User: How does this nanobody sit on its target, a STAS domain-containing protein from Geodermatophilus?

Target: MSQGTADTTTSGDPWTGADTRPQAPSFTATLDQVHGVVRTRGHLDALAADLLSGSIVALQRQGHRELTVQLRPLATIDADARRLLTDLAGRLAVDGVRLTFE

Starting nanobody: QVQLVESGGGLVQAGGSLRLSCAASGFTSNTGTMGWYRQAPGKQRELVAAIGFLGTTGYGDSVKGRFTISRGNAKNTVYLQMNSLSVEDTAVYYCARLRPTEEFGLGPETVSYWGQGTQVTVSS

Modelled complex:
Amino acid sequence: MSQGTADTTTSGDPWTGADTRPQAPSFTATLDQVHGVVRTRGHLDALAADLLSGSIVALQRQGHRELTVQLRPLATIDADARRLLTDLAGRLAVDGVRLTFE
Amino acid sequence: QVQLVESGGGLVQAGGSLRLSCAASGFTSNTGTMGWYRQAPGKQRELVAAIGFLGTTGYGDSVKGRFTISRGNAKNTVYLQMNSLSVEDTAVYYCARLRPTEEFGLGPETVSYWGQGTQVTVSS
Repeated sequence: MSQGTADTTTSGDPWTGADTRPQAPSFTATLDQVHGVVRTRGHLDALAADLLSGSIVALQRQGHRELTVQLRPLATIDADARRLLTDLAGRLAVDGVRLTFE
Repeated sequence: QVQLVESGGGLVQAGGSLRLSCAASGFTSNTGTMGWYRQAPGKQRELVAAIGFLGTTGYGDSVKGRFTISRGNAKNTVYLQMNSLSVEDTAVYYCARLRPTEEFGLGPETVSYWGQGTQVTVSS
């Protein structure tokens, strides 16, 4: 989505002031292995959620017992991505690992 | 030594099919996502298809329903079946490995490992 949802002008030039619509953001994330935190940006579709799950499992294998996913402002999540991550959280809880989303 | 080797590219008529293969070696972990990206002349490299650690597949909008990614069981090999090809599919296709590291994602700028690429040319 472009910066500012109301930035489109209606006067005779559809590109007044140049193209301000950003390209659709790719999913990205940063991994804080010391604190067991993953900070995400962009849209979480099912594939992004699978990729995120791999990072969470890697942190669990390093011995983390409390893991946090921090979603950046304006993050959006598809229903199947949410279900995939919810299922992961449930499986980790059985193993004594708490996964939370902020 | 980490290595991704693509094969199966070539010249094909519009409406035809092609199957790409990527053999990955030298990786010590099976938690990575494998994928295919492509780059047409004058365009940015874009995601075509990926298959994740848990088996989730994803596709670019322009190839949904025509392309299928799959993985060999217990092997680091991925396949891309491309059906109903059109001239717009002409590009260099790259195999990619995505690993969770300090920074990771699905965009080409965050890919951890690239193959050398294989040319796919679709004639009308």

Expert: Numbering runs sequentially along each chain. In the binder's CDR2, Phe53 through Thr56 make backbone hydrogen bonds to Asp50 on a target helix. In CDR3, Glu102, Phe104 and Leu106 pair their backbones with target Leu31, Ala29 and Phe27, along a strand and its adjoining loop. Binder Phe104 and Leu106 also cover a hydrophobic patch around target Leu51. All structures and binding effects here come from computation, not experiment.

User: What does the binder mutation N30D do?

Expert: Asn30, in CDR1, has no steady target contact. The mutation is predicted to boost binding. Asp30 forms a salt bridge with target Arg61, the likely reason, and binder Thr31 gains contact with target Val57, although binder Leu106 loses its backbone bond. This mutant becomes the template, the best design so far, on which mutations are made.

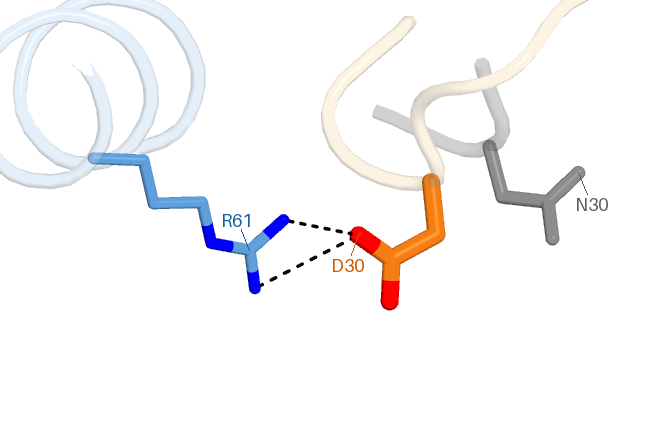
N30D beside target Arg61, with the old side chain gray, the new one orange and target residues blue. Throughout, dashed lines are the polar contacts of just the one model drawn; a bond that most other predictions lack is treated as absent in the text.

User: And T101G?

Expert: Thr101, in CDR3, only grazes target Leu31. Predicted binding is about the same, so the template stays. Glycine grazes the same residue, suggesting that the threonine side chain adds little.

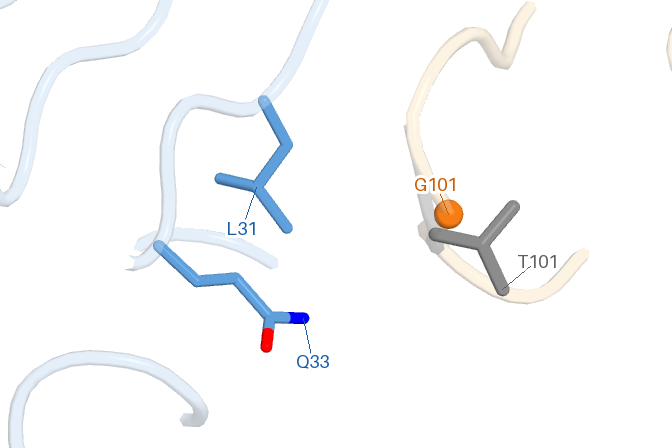
T101G with target Leu31 and Gln33.

User: What about G105L?

Expert: Gly105, in CDR3, lightly touches target Phe27, Thr28 and Leu51. Leucine is predicted to diminish binding sharply and is dropped. It rests on target Thr28, while binder Thr33 gains target Leu51 and binder Ala50 loses target Leu47. The loop may need glycine's small size or flexibility to seat properly.

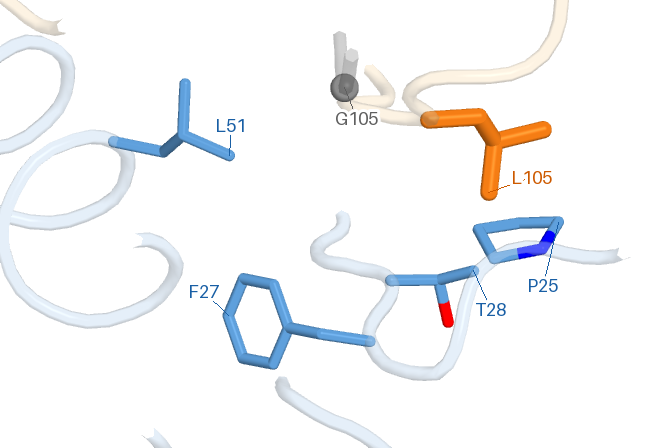
G105L with target Pro25, Phe27, Thr28 and Leu51.

User: How does E103Q fare?

Expert: Glu103, in CDR3, lies against target Thr30. The mutation leaves predicted binding essentially unchanged and is not kept. Glutamine makes the same contact, so the negative charge seems dispensable.

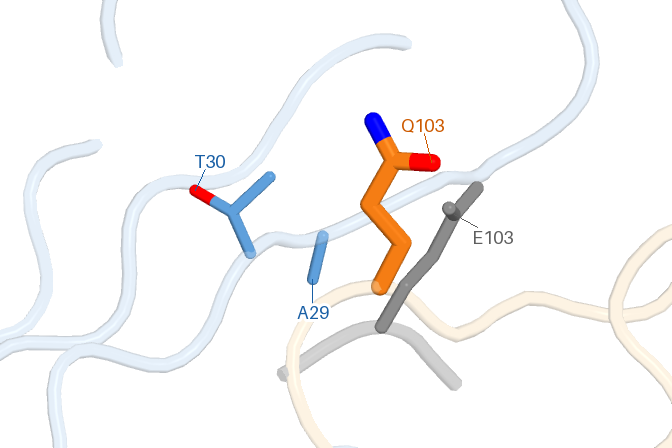
E103Q with target Ala29 and Thr30.

User: What happens with T56I?

Expert: Thr56, in CDR2, touches target Ala46 and Asp50, hydrogen-bonding to the latter through both side chain and backbone. Predicted binding holds level, and threonine stays. Isoleucine gives up the side-chain bond but reaches target Leu47 and Leu84, perhaps an even trade of polar for hydrophobic contact.

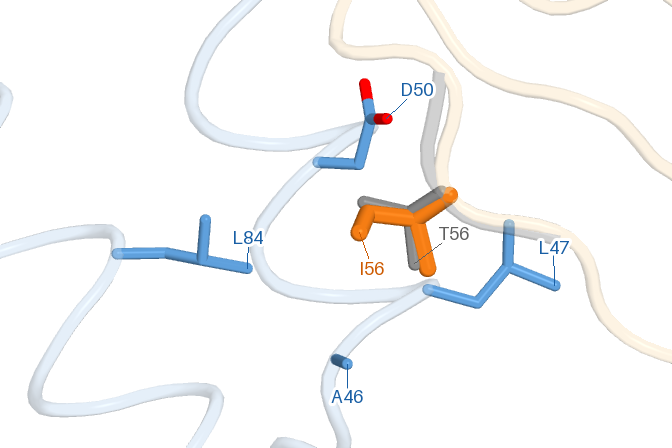
T56I with target Ala46, Leu47, Asp50 and Leu84.

User: And S29T?

Expert: Ser29, in CDR1, just brushes target Arg61. This mutation is predicted to diminish binding, so serine remains. Thr29 has no steady contact, the binder's Asp30 loses its salt bridge, and its Thr31 no longer rests on target Gly54 and Val57. The branched side chain probably shifts the loop and displaces its neighbors.

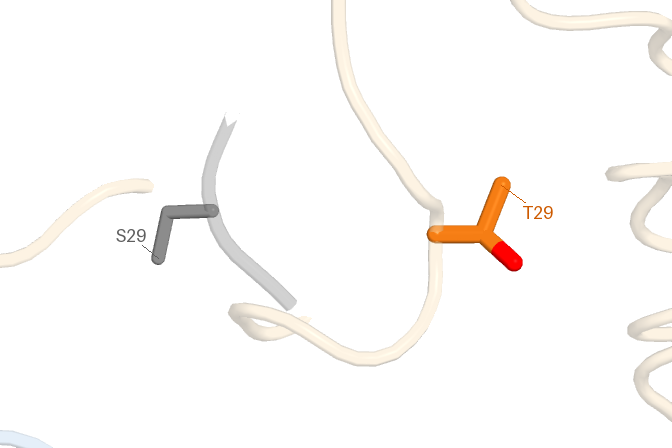
S29T, with the old binder laid onto the new pose and no target residue close enough to draw.

User: What does L106F do?

Expert: In the template, CDR3's Leu106 contacts target Leu47 and Leu51. Phenylalanine is predicted to boost binding. It keeps both contacts and adds target Phe27 and Ala48, so the larger ring likely fills this hydrophobic patch more fully. The template now carries N30D/L106F.

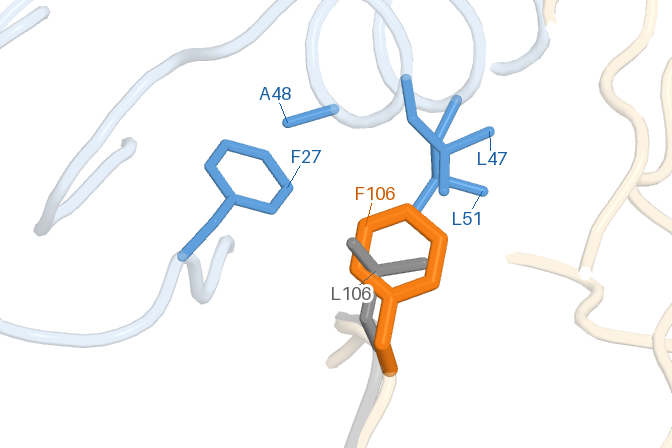
L106F with target Phe27, Leu47, Ala48 and Leu51.

User: What about E102N?

Expert: Glu102, in CDR3, pairs backbone to backbone with target Leu31. No real change in binding is predicted, and the template stands. Asparagine keeps that hydrogen bond, which does not involve the side chain.

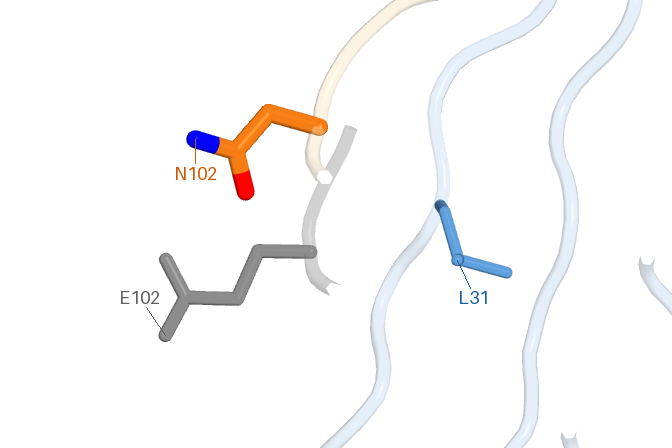
E102N with target Leu31.

User: And G52N?

Expert: Gly52, in CDR2, makes glancing contact with target Leu47 and Asp50. The mutation is predicted to diminish binding greatly and is discarded. The mutant has no reliable modelled placement, so its contacts are unknown. A side chain here plausibly crowds the loop that holds target Asp50.

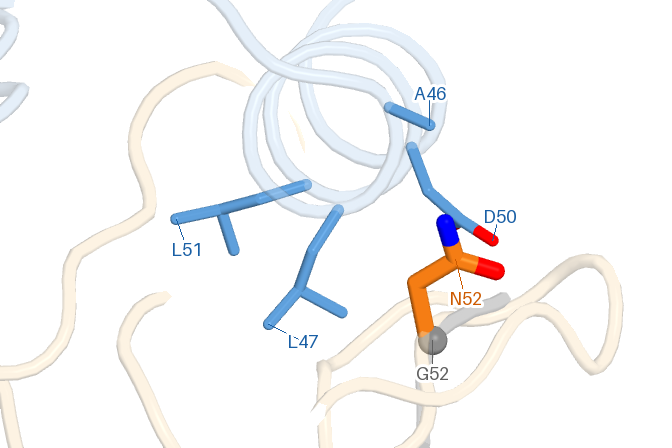
The G52N mutant laid onto the template's pose, with target Ala46, Leu47, Asp50 and Leu51.

User: How does L54H fare?

Expert: Leu54, in CDR2, lies against target Asp50 and Leu84, its backbone bonded to the aspartate. Histidine is predicted to diminish binding, so leucine stays. His54 keeps those contacts and adds a hydrogen bond to target Ser53. However, binder Gly55 loses its bond to target Asp50, and binder Phe53 comes away from target Gly54 and Val57. The new bond apparently cannot repay that disturbance.

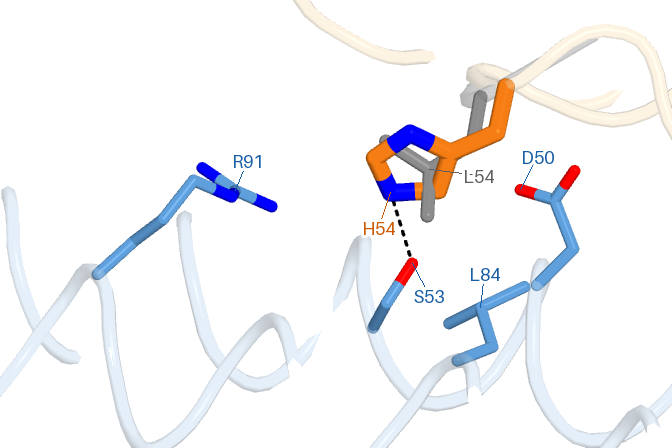
L54H with target Asp50, Ser53, Leu84 and Arg91.

User: What happens with T110F?

Expert: Thr110, in CDR3, makes no lasting contact with the target. The swap is predicted to boost binding. Phe110 settles against target Thr28, probably because the ring spans a gap that threonine cannot. The template becomes N30D/L106F/T110F.

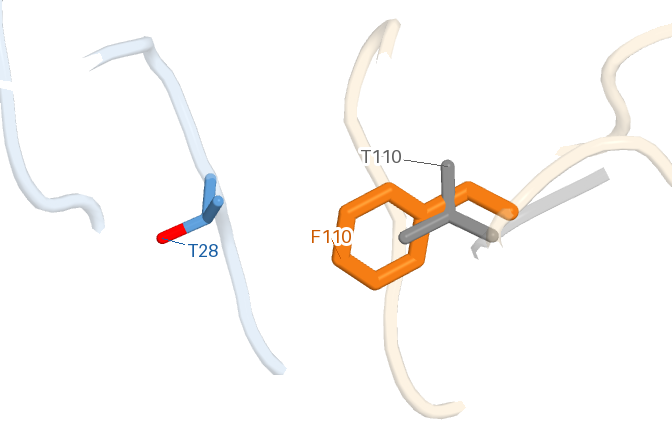
T110F with target Thr28.

User: And L54N?

Expert: Binder Leu54 still touches target Asp50 and Leu84. Asparagine is predicted to diminish binding and is left out. It holds target Asp50 but loses Leu84. Binder Gly55 again loses its backbone bond, and binder Thr31 its packing against target Gly54 and Val57. Leucine's hydrophobic bulk may help keep both loops seated.

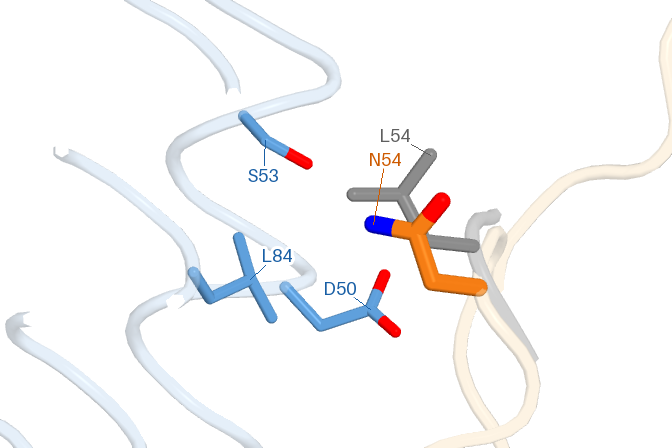
L54N with target Asp50, Ser53 and Leu84.

User: What does E102R do?

Expert: Binder Glu102 meets target Leu31 through its backbone. Reversing the charge makes little difference to predicted binding, so glutamate stays. Arginine preserves the backbone bond and finds no new partner.

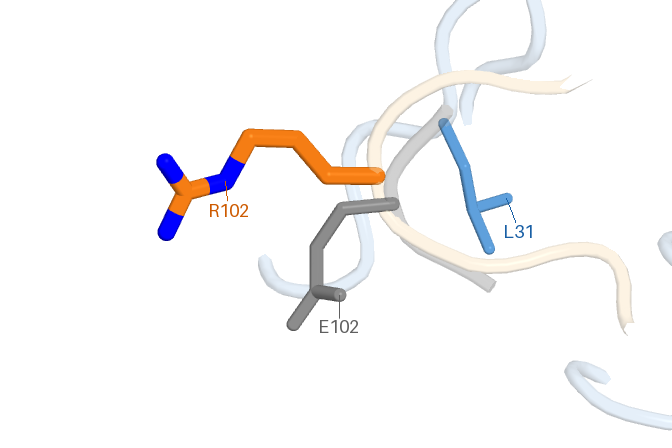
E102R with target Leu31.

User: And E102K?

Expert: This replaces the same glutamate, paired with target Leu31. Binding is expected to stay much as it is, and the template is retained. Lysine keeps the pairing too, which suggests that the backbone is what counts here.

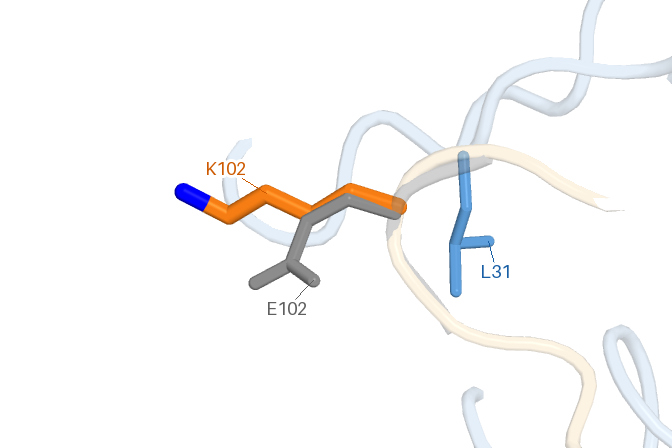
E102K with target Leu31.

User: What about E103R?

Expert: In the current template, Glu103 only skims target Ala29 and Thr30. The predicted effect is neutral, and the mutation is not adopted. Arginine leans on target Thr30, apparently with little benefit.

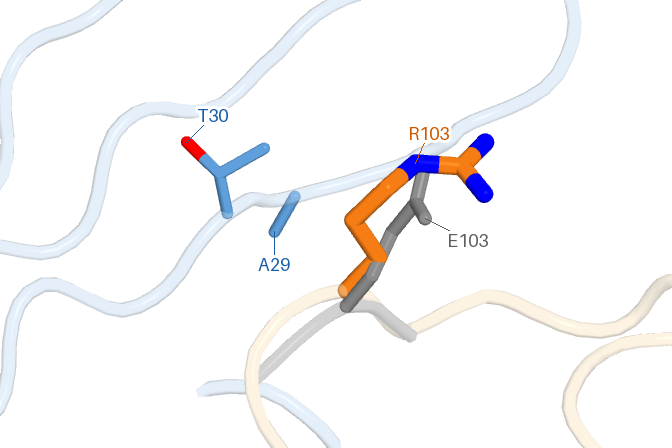
E103R with target Ala29 and Thr30.

User: How does F104V fare?

Expert: Phe104, in CDR3, nestles among target Phe27, Ala29, Val38, Leu51, Leu52 and Ser55, and pairs with the backbone of Ala29. Predicted binding is about unchanged, so phenylalanine remains. Valine keeps the pairing and touches target Ala29, Leu31 and Leu51. Binder Pro100 trades packing against target Ser55 for a backbone hydrogen bond to it, while binder Leu54 loses target Leu84. The new bond may help offset the smaller side chain.

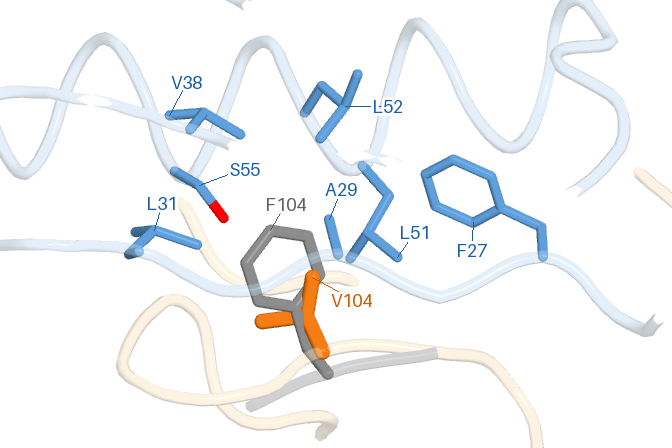
F104V with target Phe27, Ala29, Leu31, Val38, Leu51, Leu52 and Ser55.

User: And E103W?

Expert: Binder Glu103 has only faint contact with target Ala29 and Thr30. Tryptophan is predicted to diminish binding and is set aside. It rests on target Thr30, as the tolerated glutamine and arginine do, so the contacts do not explain the loss.

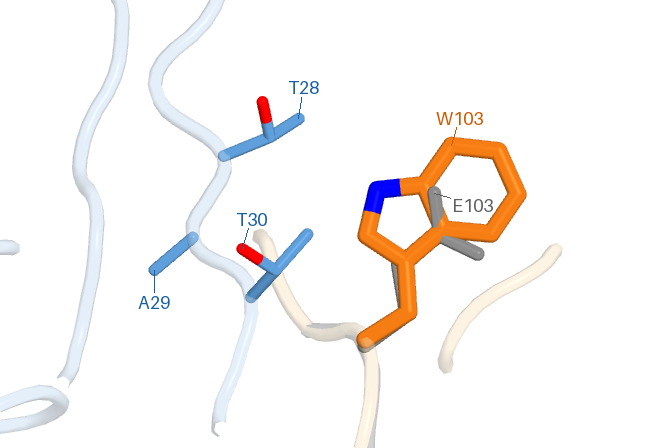
E103W with target Thr28, Ala29 and Thr30.

User: What happens with L54R?

Expert: Binder Leu54 sits against target Asp50 and Leu84. The mutation is predicted to diminish binding and is not kept. Arginine holds target Asp50 and hydrogen-bonds to target Ser53, but loses Leu84 and brings its positive charge near target Arg91. Binder Thr31 also loses its packing. Repulsion may contribute, but all three replacements here break the bond from binder Gly55 to target Asp50, which points to a disturbed loop as the shared cause.

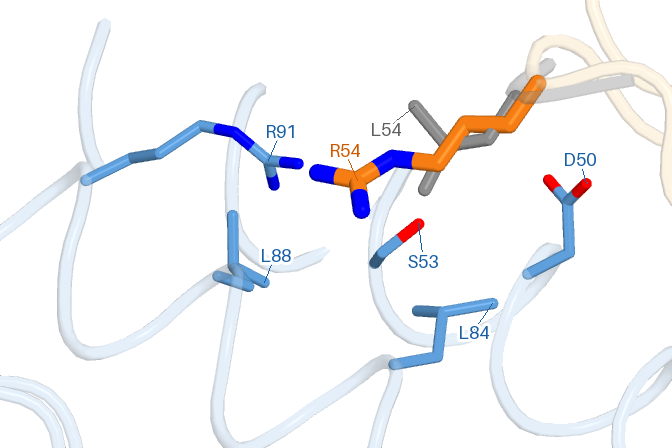
L54R with target Asp50, Ser53, Leu84, Leu88 and Arg91.

User: Which design is best overall?

Expert: It is N30D/L106F/T110F. The combination is predicted to boost binding greatly over the starting nanobody, and its interface is modelled with confidence.

Its sequence: QVQLVESGGGLVQAGGSLRLSCAASGFTSDTGTMGWYRQAPGKQRELVAAIGFLGTTGYGDSVKGRFTISRGNAKNTVYLQMNSLSVEDTAVYYCARLRPTEEFGFGPEFVSYWGQGTQVTVSS

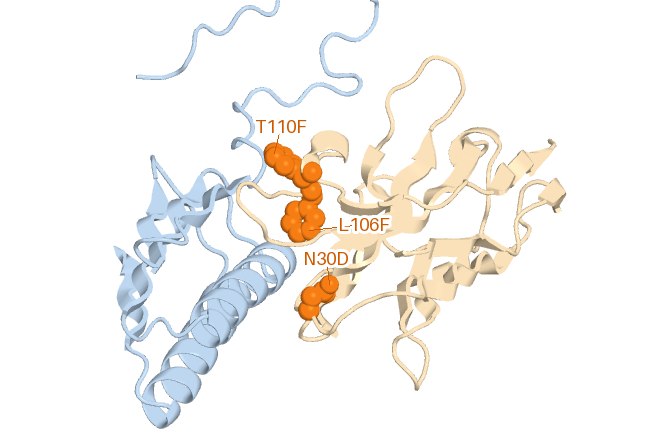
The whole final complex, with the target pale blue, the binder pale orange and the side chains changed by N30D/L106F/T110F as orange spheres.

User: What does this target want from a binder?

Expert: The predictions favor two sets of backbone hydrogen bonds: binder residues 53 to 56 around target Asp50, and binder residues 102 and 104 along the target strand at Leu31 and Ala29. Among binder side chains, they favor aspartate at 30 facing target Arg61, an aromatic ring at 106 on the patch formed by target Phe27, Leu47, Ala48 and Leu51, and another ring at 110 reaching target Thr28. Hydrophobic leucine at 54, beside target Leu84, is preferred to every polar or charged replacement tried.

Other binder positions allow some freedom: 104 accepts phenylalanine or valine, 56 threonine or isoleucine, 101 threonine or glycine, and 102 and 103 either charge. The predictions disfavor threonine in place of Ser29 and tryptophan at 103. Above all, they favor keeping the binder's Gly52 and Gly105, which hardly touch the target yet are where added side chains cost the most.